# Reviewing a nanobody design against a Prevotellaceae four helix bundle protein

The starting design was a 113-residue nanobody that sat against the helices of its target, a four helix bundle protein from Prevotellaceae, using all three CDR loops and part of its framework. None of the binders described here was made or tested; their structures and binding effects are all predictions.

Target sequence: MNDFYYKKLDAYKIAKEFTIYVYSLIRKFPPFEQYALCDQLRRATVSVPSNIAEGMGRMAIKERVHFLEISYASMTEALCQLDISESLGYITLEELQNAEEISDRLGRVMSGLRKSLNDKLNINQG

Starting design: QVQLQESGGGLVQPGGSLRLSCAASGTTYLSPAMGWYRQAPGKERELVASIIRTSRTYYAESVEGRFTISRDNVKNTLYLQMNSLKPEDTAMYYCRDDVDRSWGQGTQVTVSS

The predicted pose of the binder on its target:
């Protein structure tokens, strides 16, 4: 049984890297944000690797693709919240750019994985 | 804290229809990713349908063409239109916020043969 299959994926490794980095930024947010912006940001950020892992545990290729799309949407939500955080002065422009760089690598790897899974669907149908 | 409440379940004859609703409270918006899951007696909970924002949908093979997921962001409500119901659709149906992975309480659907 390949219960740890997702840990070997580049998408998961980079998503974990993204999560760890964003959590390091959240520690610097003002206390009044802990149950507001920080709560939303933690949820969106943890959702990124979580949905990659959940998708790869699914047997149907279409389900795998769909959970990967959920992960991508969560990454975009987290980036939006980080952009707002930079404008509010909670993180620096450099910190935002670092998060964007990680997410750019993640997005490319997720897109490649999505294409690979969709190609398997076409072969199986064809 | 977001709370999800399903409704619209019931007893229906084979070939009938039901519309499930899931109302979200404790939030001003439905999560971007929402799903319907079901659990039949003695079986694992399975994904039935899912929607990202307004247009990106997924359906399990067993329900494709018969079920339609939709959302109303004004009413903060997720829907599942179930047509041509079969005894094998009998299950407890759960609404789920797929971003924060939180569950509703469930609504029973029983299709008697």
């Amino acid at each position: 049984m390949n219960d740890f299959y997702y840990k070997k994926l580049d998408a998961y490794k980079i998503a974990k890297e993204f999560t760890i980095y964003v959590y390091s930024l959240i520690r610097k947010f003002p206390p009044f944000e802990q149950y507001a912006l920080c709560d939303q940001l933690r949820r969106a950020t943890v959702s990124v690797p979580s949905n990659i892992a959940e998708g790869m545990g699914r047997m149907a290729i279409k389900e795998r693709v769909h959970f990967l799309e959920i992960s991508y949407a969560s990454m975009t939500e987290a980036l939006c919240q980080l952009d707002i955080s930079e404008s509010l002065g909670y993180i620096t422009l450099e910190e935002l750019q670092n998060a964007e760089e990680i997410s750019d690598r993640l997005g490319r790897v997720m897109s490649g994985l999505r294409k690979s899974l969709n190609d398997k669907l076409n072969i199986n149908q064809g | 804290q977001v709370q999800l409440q399903e409704s619209g379940g019931g007893l229906v004859q084979p070939g009938g229809s039901l519309r499930l609703s899931c109302a979200a409270s404790g939030t001003t918006y439905l999560s971007p990713a929402m799903g319907w899951y079901r659990q039949a007696p003695g079986k694992e909970r399975e994904l039935v349908a899912s929607i990202i924002r307004t247009s990106r949908t997924y359906y399990a093979e067993s329900v494709e063409g018969r079920f339609t997921i939709s959302r109303d962001n004004v009413k903060n409500t997720l829907y599942l239109q179930m047509n041509s119901l079969k005894p094998e659709d009998t299950a407890m149906y759960y609404c789920r916020d797929d971003v924060d992975r939180s569950w509703g309480q469930g609504t029973q659907v029983t299709v008697s043969s």

Numbering is sequential along each chain and follows no antibody scheme. Residues belong to the binder unless identified as the target's.

Ala33 in CDR1, Ile52 in CDR2 and Asp98 in CDR3 gathered around target Ile70. Ser50 hydrogen-bonded to target His66, while Tyr58 lay against target Lys62 and His66. In CDR3, Arg96 and Arg101 formed salt bridges with target Glu54, and Asp100 formed one with target Arg43. From the framework, Leu47 touched target Glu63 and Glu64 paired with target Lys62.

At each step a script changed the template, meaning the best design so far. Changes were carried forward only when predicted binding improved.

## Step 1: Y58K and V99Q

Relative to the template, Y58K with V99Q was predicted to bind worse. Tyr58 had rested against target Lys62 and His66, while Val99 in CDR3 only grazed the target. Losing the aromatic ring may have cost packing, and lysine may have been repelled by target Lys62, but the variant had no reliable pose to confirm either.

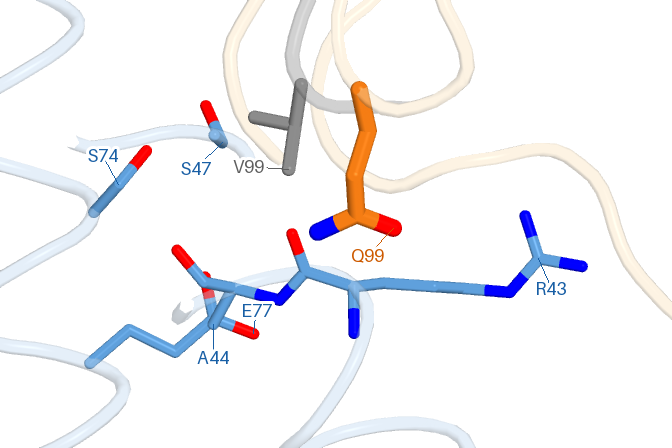
V99Q near target Arg43, Ser47, Ser74 and Glu77, with the old side chain gray, the new one orange and target residues blue. Throughout, dashed lines are the polar contacts of just the one model drawn; the text counts only contacts that most of the models share.

## Step 2: S50K and D97Y

The S50K and D97Y variant had lower predicted affinity than the template. Ser50 had hydrogen-bonded to target His66, whereas Asp97 in CDR3 had no consistent partner. The new contacts were uncertain, though lysine was plausibly too long to replace serine so close to the helix.

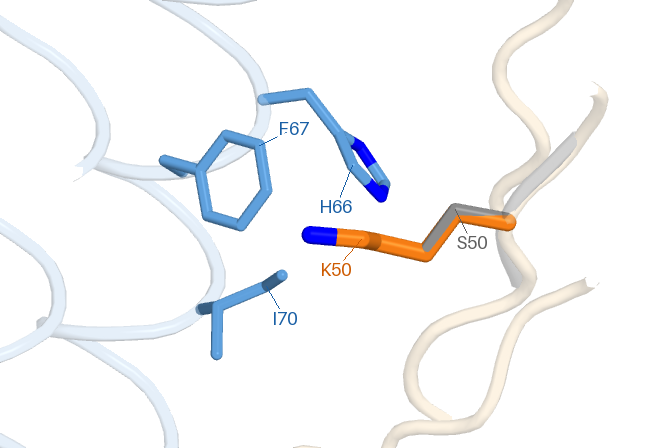
S50K, laid onto the template's pose, near target His66, Phe67 and Ile70.

## Step 3: S50F and D100F

Compared with the template, S50F and D100F seemed to disfavor the modelled complex. No dependable pose emerged. Phenylalanine could reproduce neither the hydrogen bond from Ser50 to target His66 nor the salt bridge from Asp100 to target Arg43, so either change could have hurt.

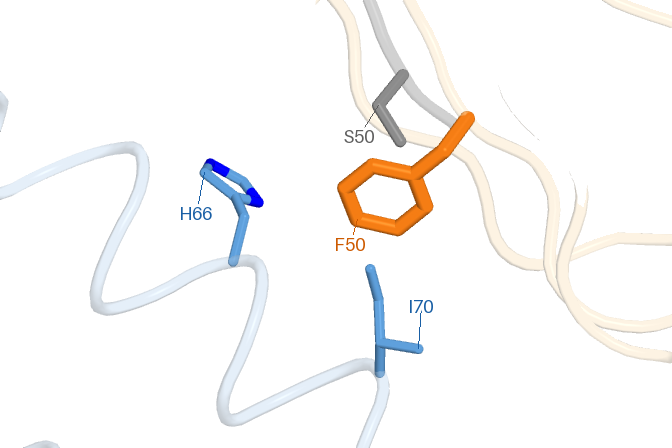
S50F beside target His66 and Ile70.

## Step 4: T28I and D98E

T28I with D98E was predicted to bind better than the template, and both changes were kept. In CDR1, Ile28 brushed target Arg43, where threonine had made no lasting contact. Glu98 retained the packing against target Ile70 and added a backbone hydrogen bond with target Asn51. The longer side chain may have let CDR3 settle more favorably, although the two changes were not separated.

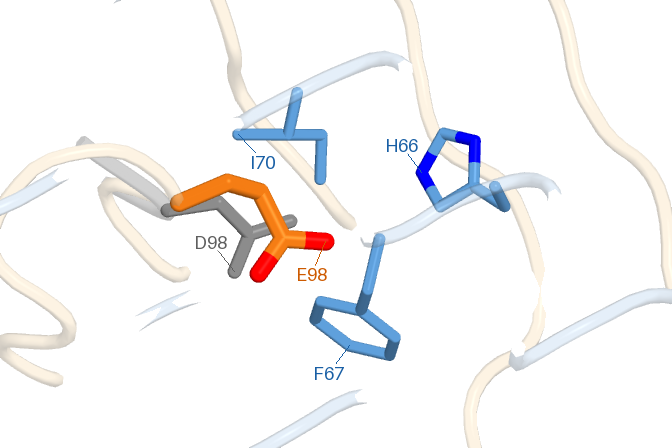
D98E with target His66, Phe67 and Ile70.

## Step 5: A33V and E98M

For A33V with E98M, predicted affinity was far lower than the template's. Both original residues had packed against target Ile70, and the variant could not be placed reliably. Hydrophobic replacements might seem suited to an isoleucine, but branched valine may have crowded it, or methionine may have disturbed the backbone bond with target Asn51.

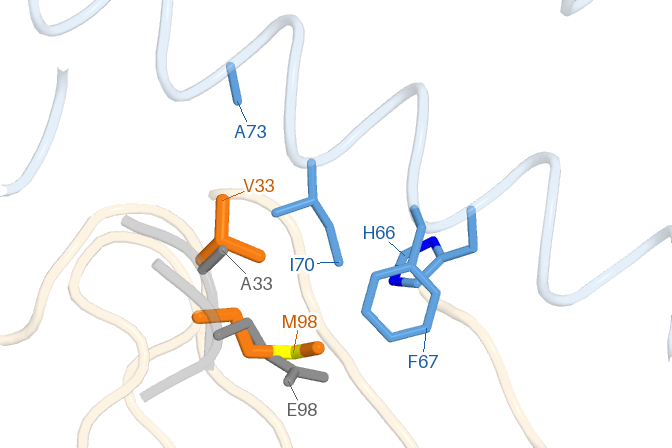
E98M and A33V near target His66, Phe67, Ile70 and Ala73.

## Step 6: P32K and R101T

Against the template, P32K and R101T appeared to strongly disfavor the modelled complex. Pro32 in CDR1 had leaned on target Glu77, and Arg101 had paired with target Glu54. The new pose was uncertain, but threonine could not form that salt bridge, and any attraction between Lys32 and target Glu77 apparently fell short of compensating.

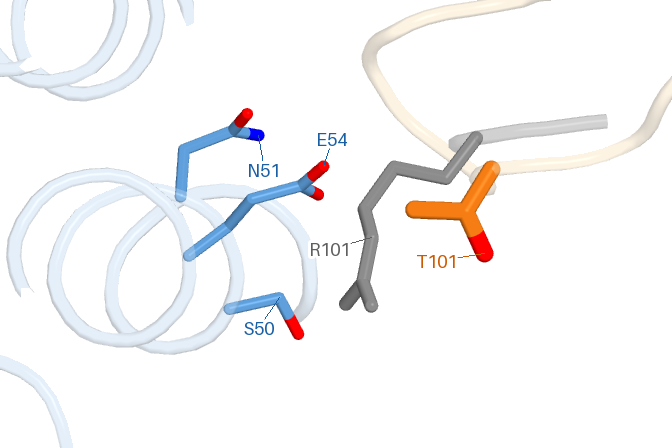
R101T beside target Ser50, Asn51 and Glu54.

## Step 7: A33E and S50T

A33E with S50T was expected to bind far worse than the template. No clear binding arrangement was found. Glutamate may have brought a charge against the nonpolar target Ile70, which Ala33 had covered. Threonine preserved the hydroxyl of Ser50, but its extra methyl may have crowded target His66.

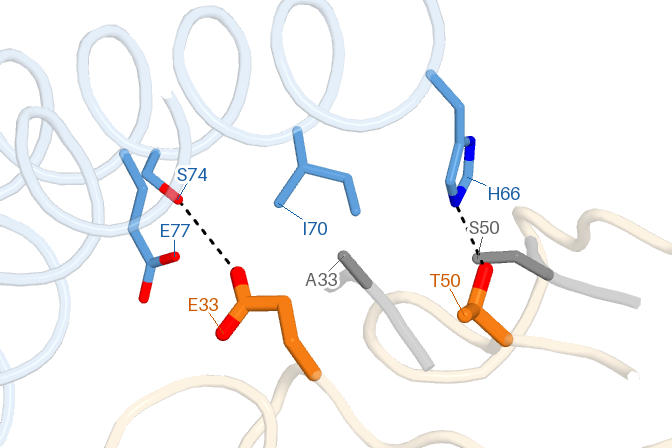
A33E and S50T near target His66, Ile70, Ser74 and Glu77.

## Step 8: S50Y and Y58L

The S50Y and Y58L variant had much lower computed affinity than the template. Ser50 and Tyr58 had both met target His66, with the tyrosine also spanning target Lys62 and Glu63. Moving the aromatic ring from position 58 to 50 may have overfilled one site and underfilled the other, though the resulting contacts were unresolved.

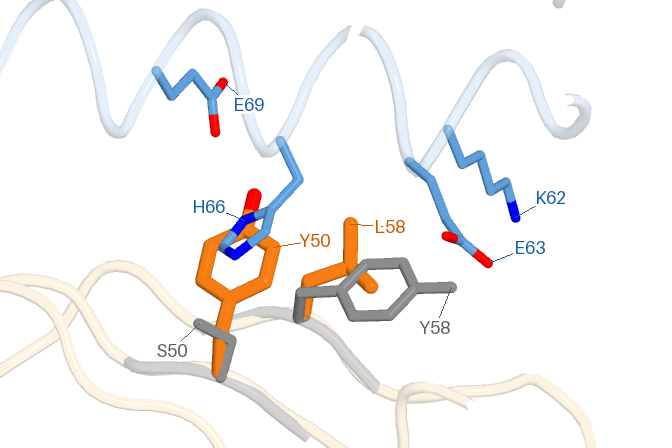
S50Y and Y58L, laid onto the template's pose, with target Lys62, Glu63, His66 and Glu69.

## Step 9: A33L and R96K

Relative to the template, A33L and R96K seemed to weigh heavily against the predicted complex. The variant lacked a trustworthy pose. Like valine and glutamate, leucine may have been too large for the space Ala33 filled beside target Ile70. Lys96 kept the positive charge but may not have reached target Glu54 as arginine had.

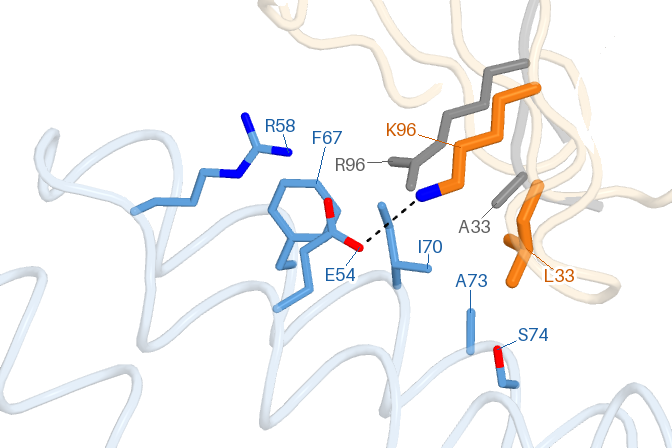
A33L and R96K near target Glu54, Arg58, Phe67 and Ile70.

## Step 10: S50T and R56N

S50T with R56N was predicted to bind much worse than the template. Arg56 in CDR2 had formed a salt bridge with target Glu69, despite lying near target Arg114. Neutral asparagine gave up that pairing, and threonine may again have fitted poorly against target His66. Without a settled pose, neither explanation could be checked.

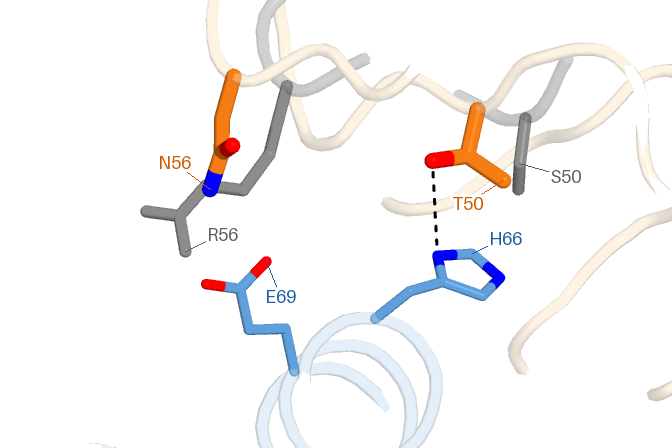
S50T and R56N beside target His66 and Glu69.

## Step 11: I28F and Y58G

With I28F and Y58G, predicted affinity fell far below the template's. Ile28 had only skimmed target Arg43, whereas Tyr58 had covered target Lys62, Glu63 and His66. The variant's placement was unclear, but removing that ring seemed the likelier cause, in keeping with the earlier lysine and leucine variants.

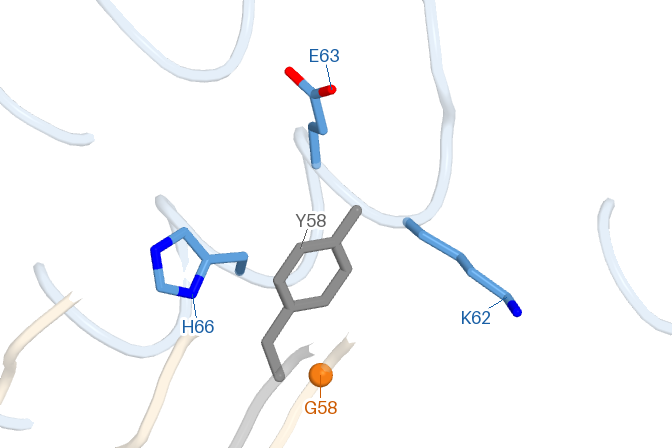
Y58G with target Lys62, Glu63 and His66.

## Step 12: R53Y and R56T

Compared with the template, R53Y and R56T appeared to disfavor the modelled complex. In CDR2, Tyr53 touched target Ala73 as lightly as arginine had. Thr56 lost the salt bridge with target Glu69 and merely grazed that residue and target His66. As in step 10, this suggested that a positive charge at position 56 was useful.

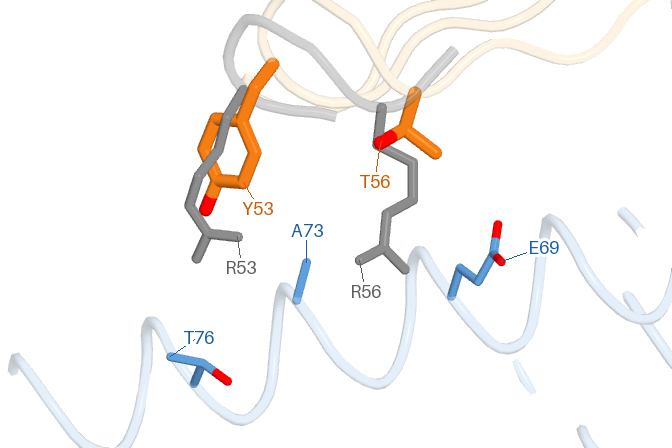
R56T and R53Y near target Glu69, Ala73 and Thr76.

## Step 13: Y29S and P32I

Y29S with P32I was predicted to bind far better than the template, and the variant replaced it. Position 29 in CDR1 had no stable target contact before or after. Ile32 kept proline's contact with target Glu77 and extended it to target Ala73, one helical turn away. Broader packing, perhaps helped by a freer backbone, offered a plausible explanation, but Ser29 could have contributed indirectly.

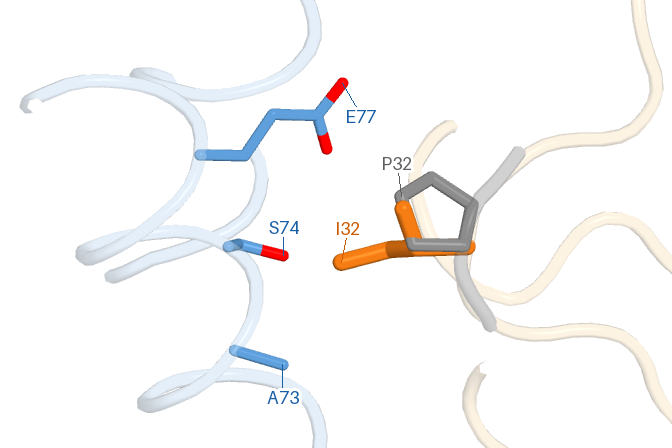
P32I beside target Ala73, Ser74 and Glu77.

## Step 14: S31Q and R101K

The S31Q and R101K variant had higher predicted affinity and became the template. Gln31 in CDR1 gave up serine's faint contact with target Arg43. Lys101 lost arginine's packing against target Glu54 but kept the salt bridge and added a hydrogen bond to target Asn51.

Elsewhere, Ile32 now reached target Ser74, and Arg53 gained a hydrogen bond to the backbone of target Ala73 and a salt bridge with target Glu77. The benefit may therefore have been spread across all three loops.

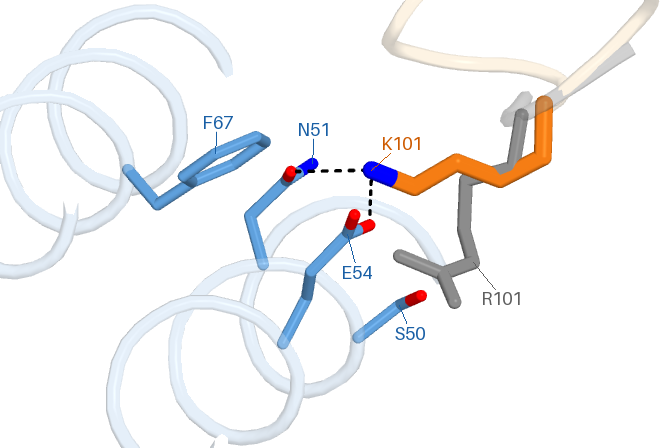
R101K with target Ser50, Asn51, Glu54 and Phe67.

## Step 15: T27D and I52H

Relative to the template, T27D and I52H seemed to strongly disfavor the computed complex. Asp27 in CDR1 lost threonine's light contacts with target Asp39 and Arg43. Ile52 had packed against target His66, Glu69 and Ile70, but histidine kept only the last, and Arg53 lost its bond to target Ala73. A flat, polar ring probably filled this site less well.

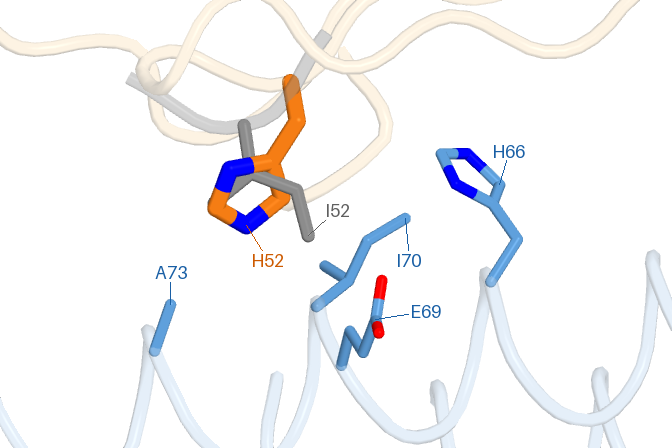
I52H near target His66, Glu69, Ile70 and Ala73.

## Step 16: I32P and K101R

I32P with K101R, restoring two starting residues, was predicted to bind far worse than the template. Pro32 only brushed target Glu77, surrendering isoleucine's wider packing. Arg101 still paired with target Glu54 but lacked the bond to target Asn51, and Arg53 lost both its polar links. This supported Ile32 and Lys101 as a pair without showing which mattered more.

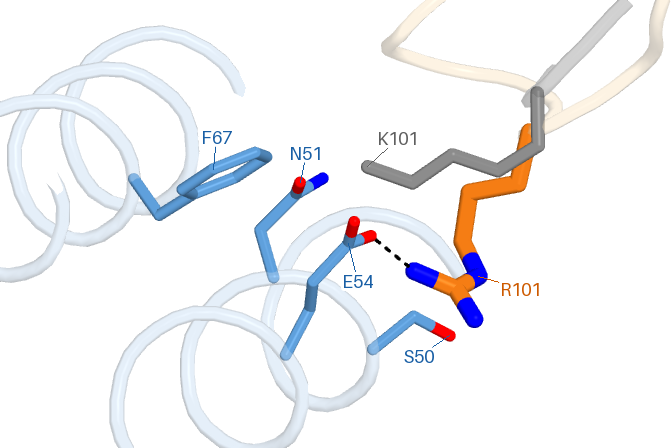
K101R beside target Ser50, Asn51, Glu54 and Phe67.

## Step 17: S29D and I52K

For S29D with I52K, computed affinity was far lower than the template's. Ser29 had made only glancing contact with target Arg43, while Ile52 sat among target His66, Glu69 and Ile70. No convincing pose resulted, but burying a lysine there may have cost more than the nearby glutamate could repay.

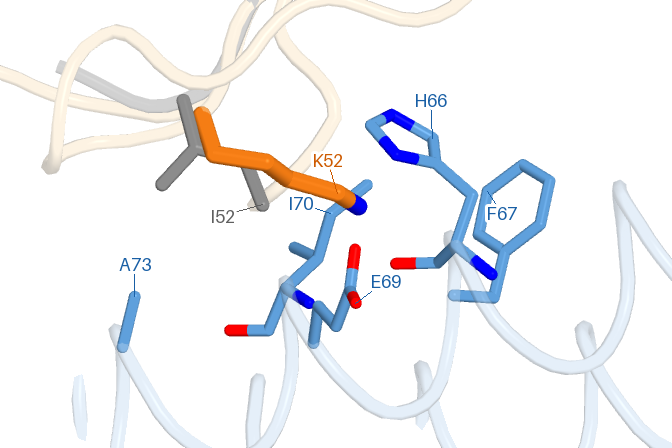
I52K, laid onto the template's pose, near target His66, Glu69 and Ile70.

## Step 18: V99Q and K101L

Against the template, V99Q and K101L appeared to make the modelled complex much less favorable. Gln99 kept valine's packing against target Ser47, lost that against target Arg43, and hydrogen-bonded to target Ser74 and Glu77. Tyr58 also gained a bond to target Glu63.

Leu101, however, lost lysine's bonds to target Asn51 and Glu54, Arg53 lost its polar links, and Ile32 no longer packed against target Ser74. The new hydrogen bonds apparently could not offset these losses.

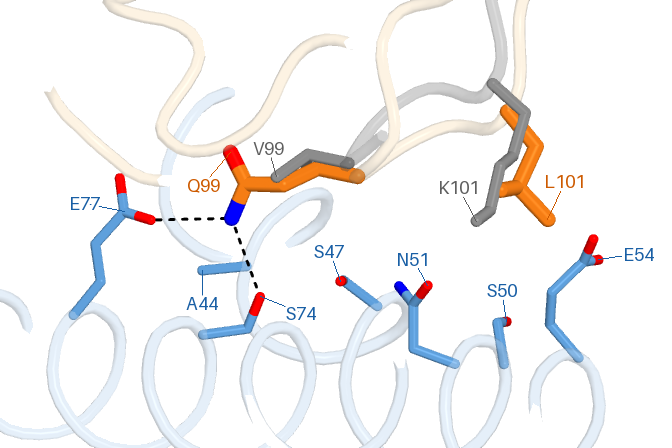
V99Q and K101L with target Ser47, Asn51, Glu54, Ser74 and Glu77.

## The resulting design and what the predictions favored

The best design came from step 14. It carried T28I, Y29S, S31Q, P32I, D98E and R101K, had a confidently modelled interface, and was predicted to bind far better than the start.

Final design: QVQLQESGGGLVQPGGSLRLSCAASGTISLQIAMGWYRQAPGKERELVASIIRTSRTYYAESVEGRFTISRDNVKNTLYLQMNSLKPEDTAMYYCRDEVDKSWGQGTQVTVSS

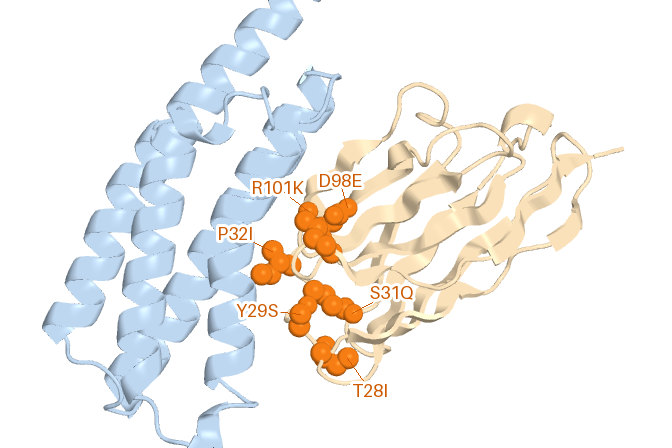
The whole final complex, with the target pale blue, the binder pale orange and side chains that differ from the start as orange spheres.

Because changes always came in pairs, preferences at single positions remained inferences. Around target His66 and Ile70, the predictions favored a close fit: small Ala33, small hydrogen-bonding Ser50, aliphatic Ile52 and aromatic Tyr58. Glu98 joined this patch, and hydrophobic Ile32 extended the packing to target Ala73, Ser74 and Glu77.

Around that core they favored complementary charges: Arg96 and Lys101 for target Glu54, Arg56 for target Glu69, Arg53 for target Glu77, and Asp100 for target Arg43. They argued against enlarging positions 33 or 50, putting polar or charged side chains at 52, removing the ring at 58, or neutralizing the salt-bridging residues at 56, 100 and 101.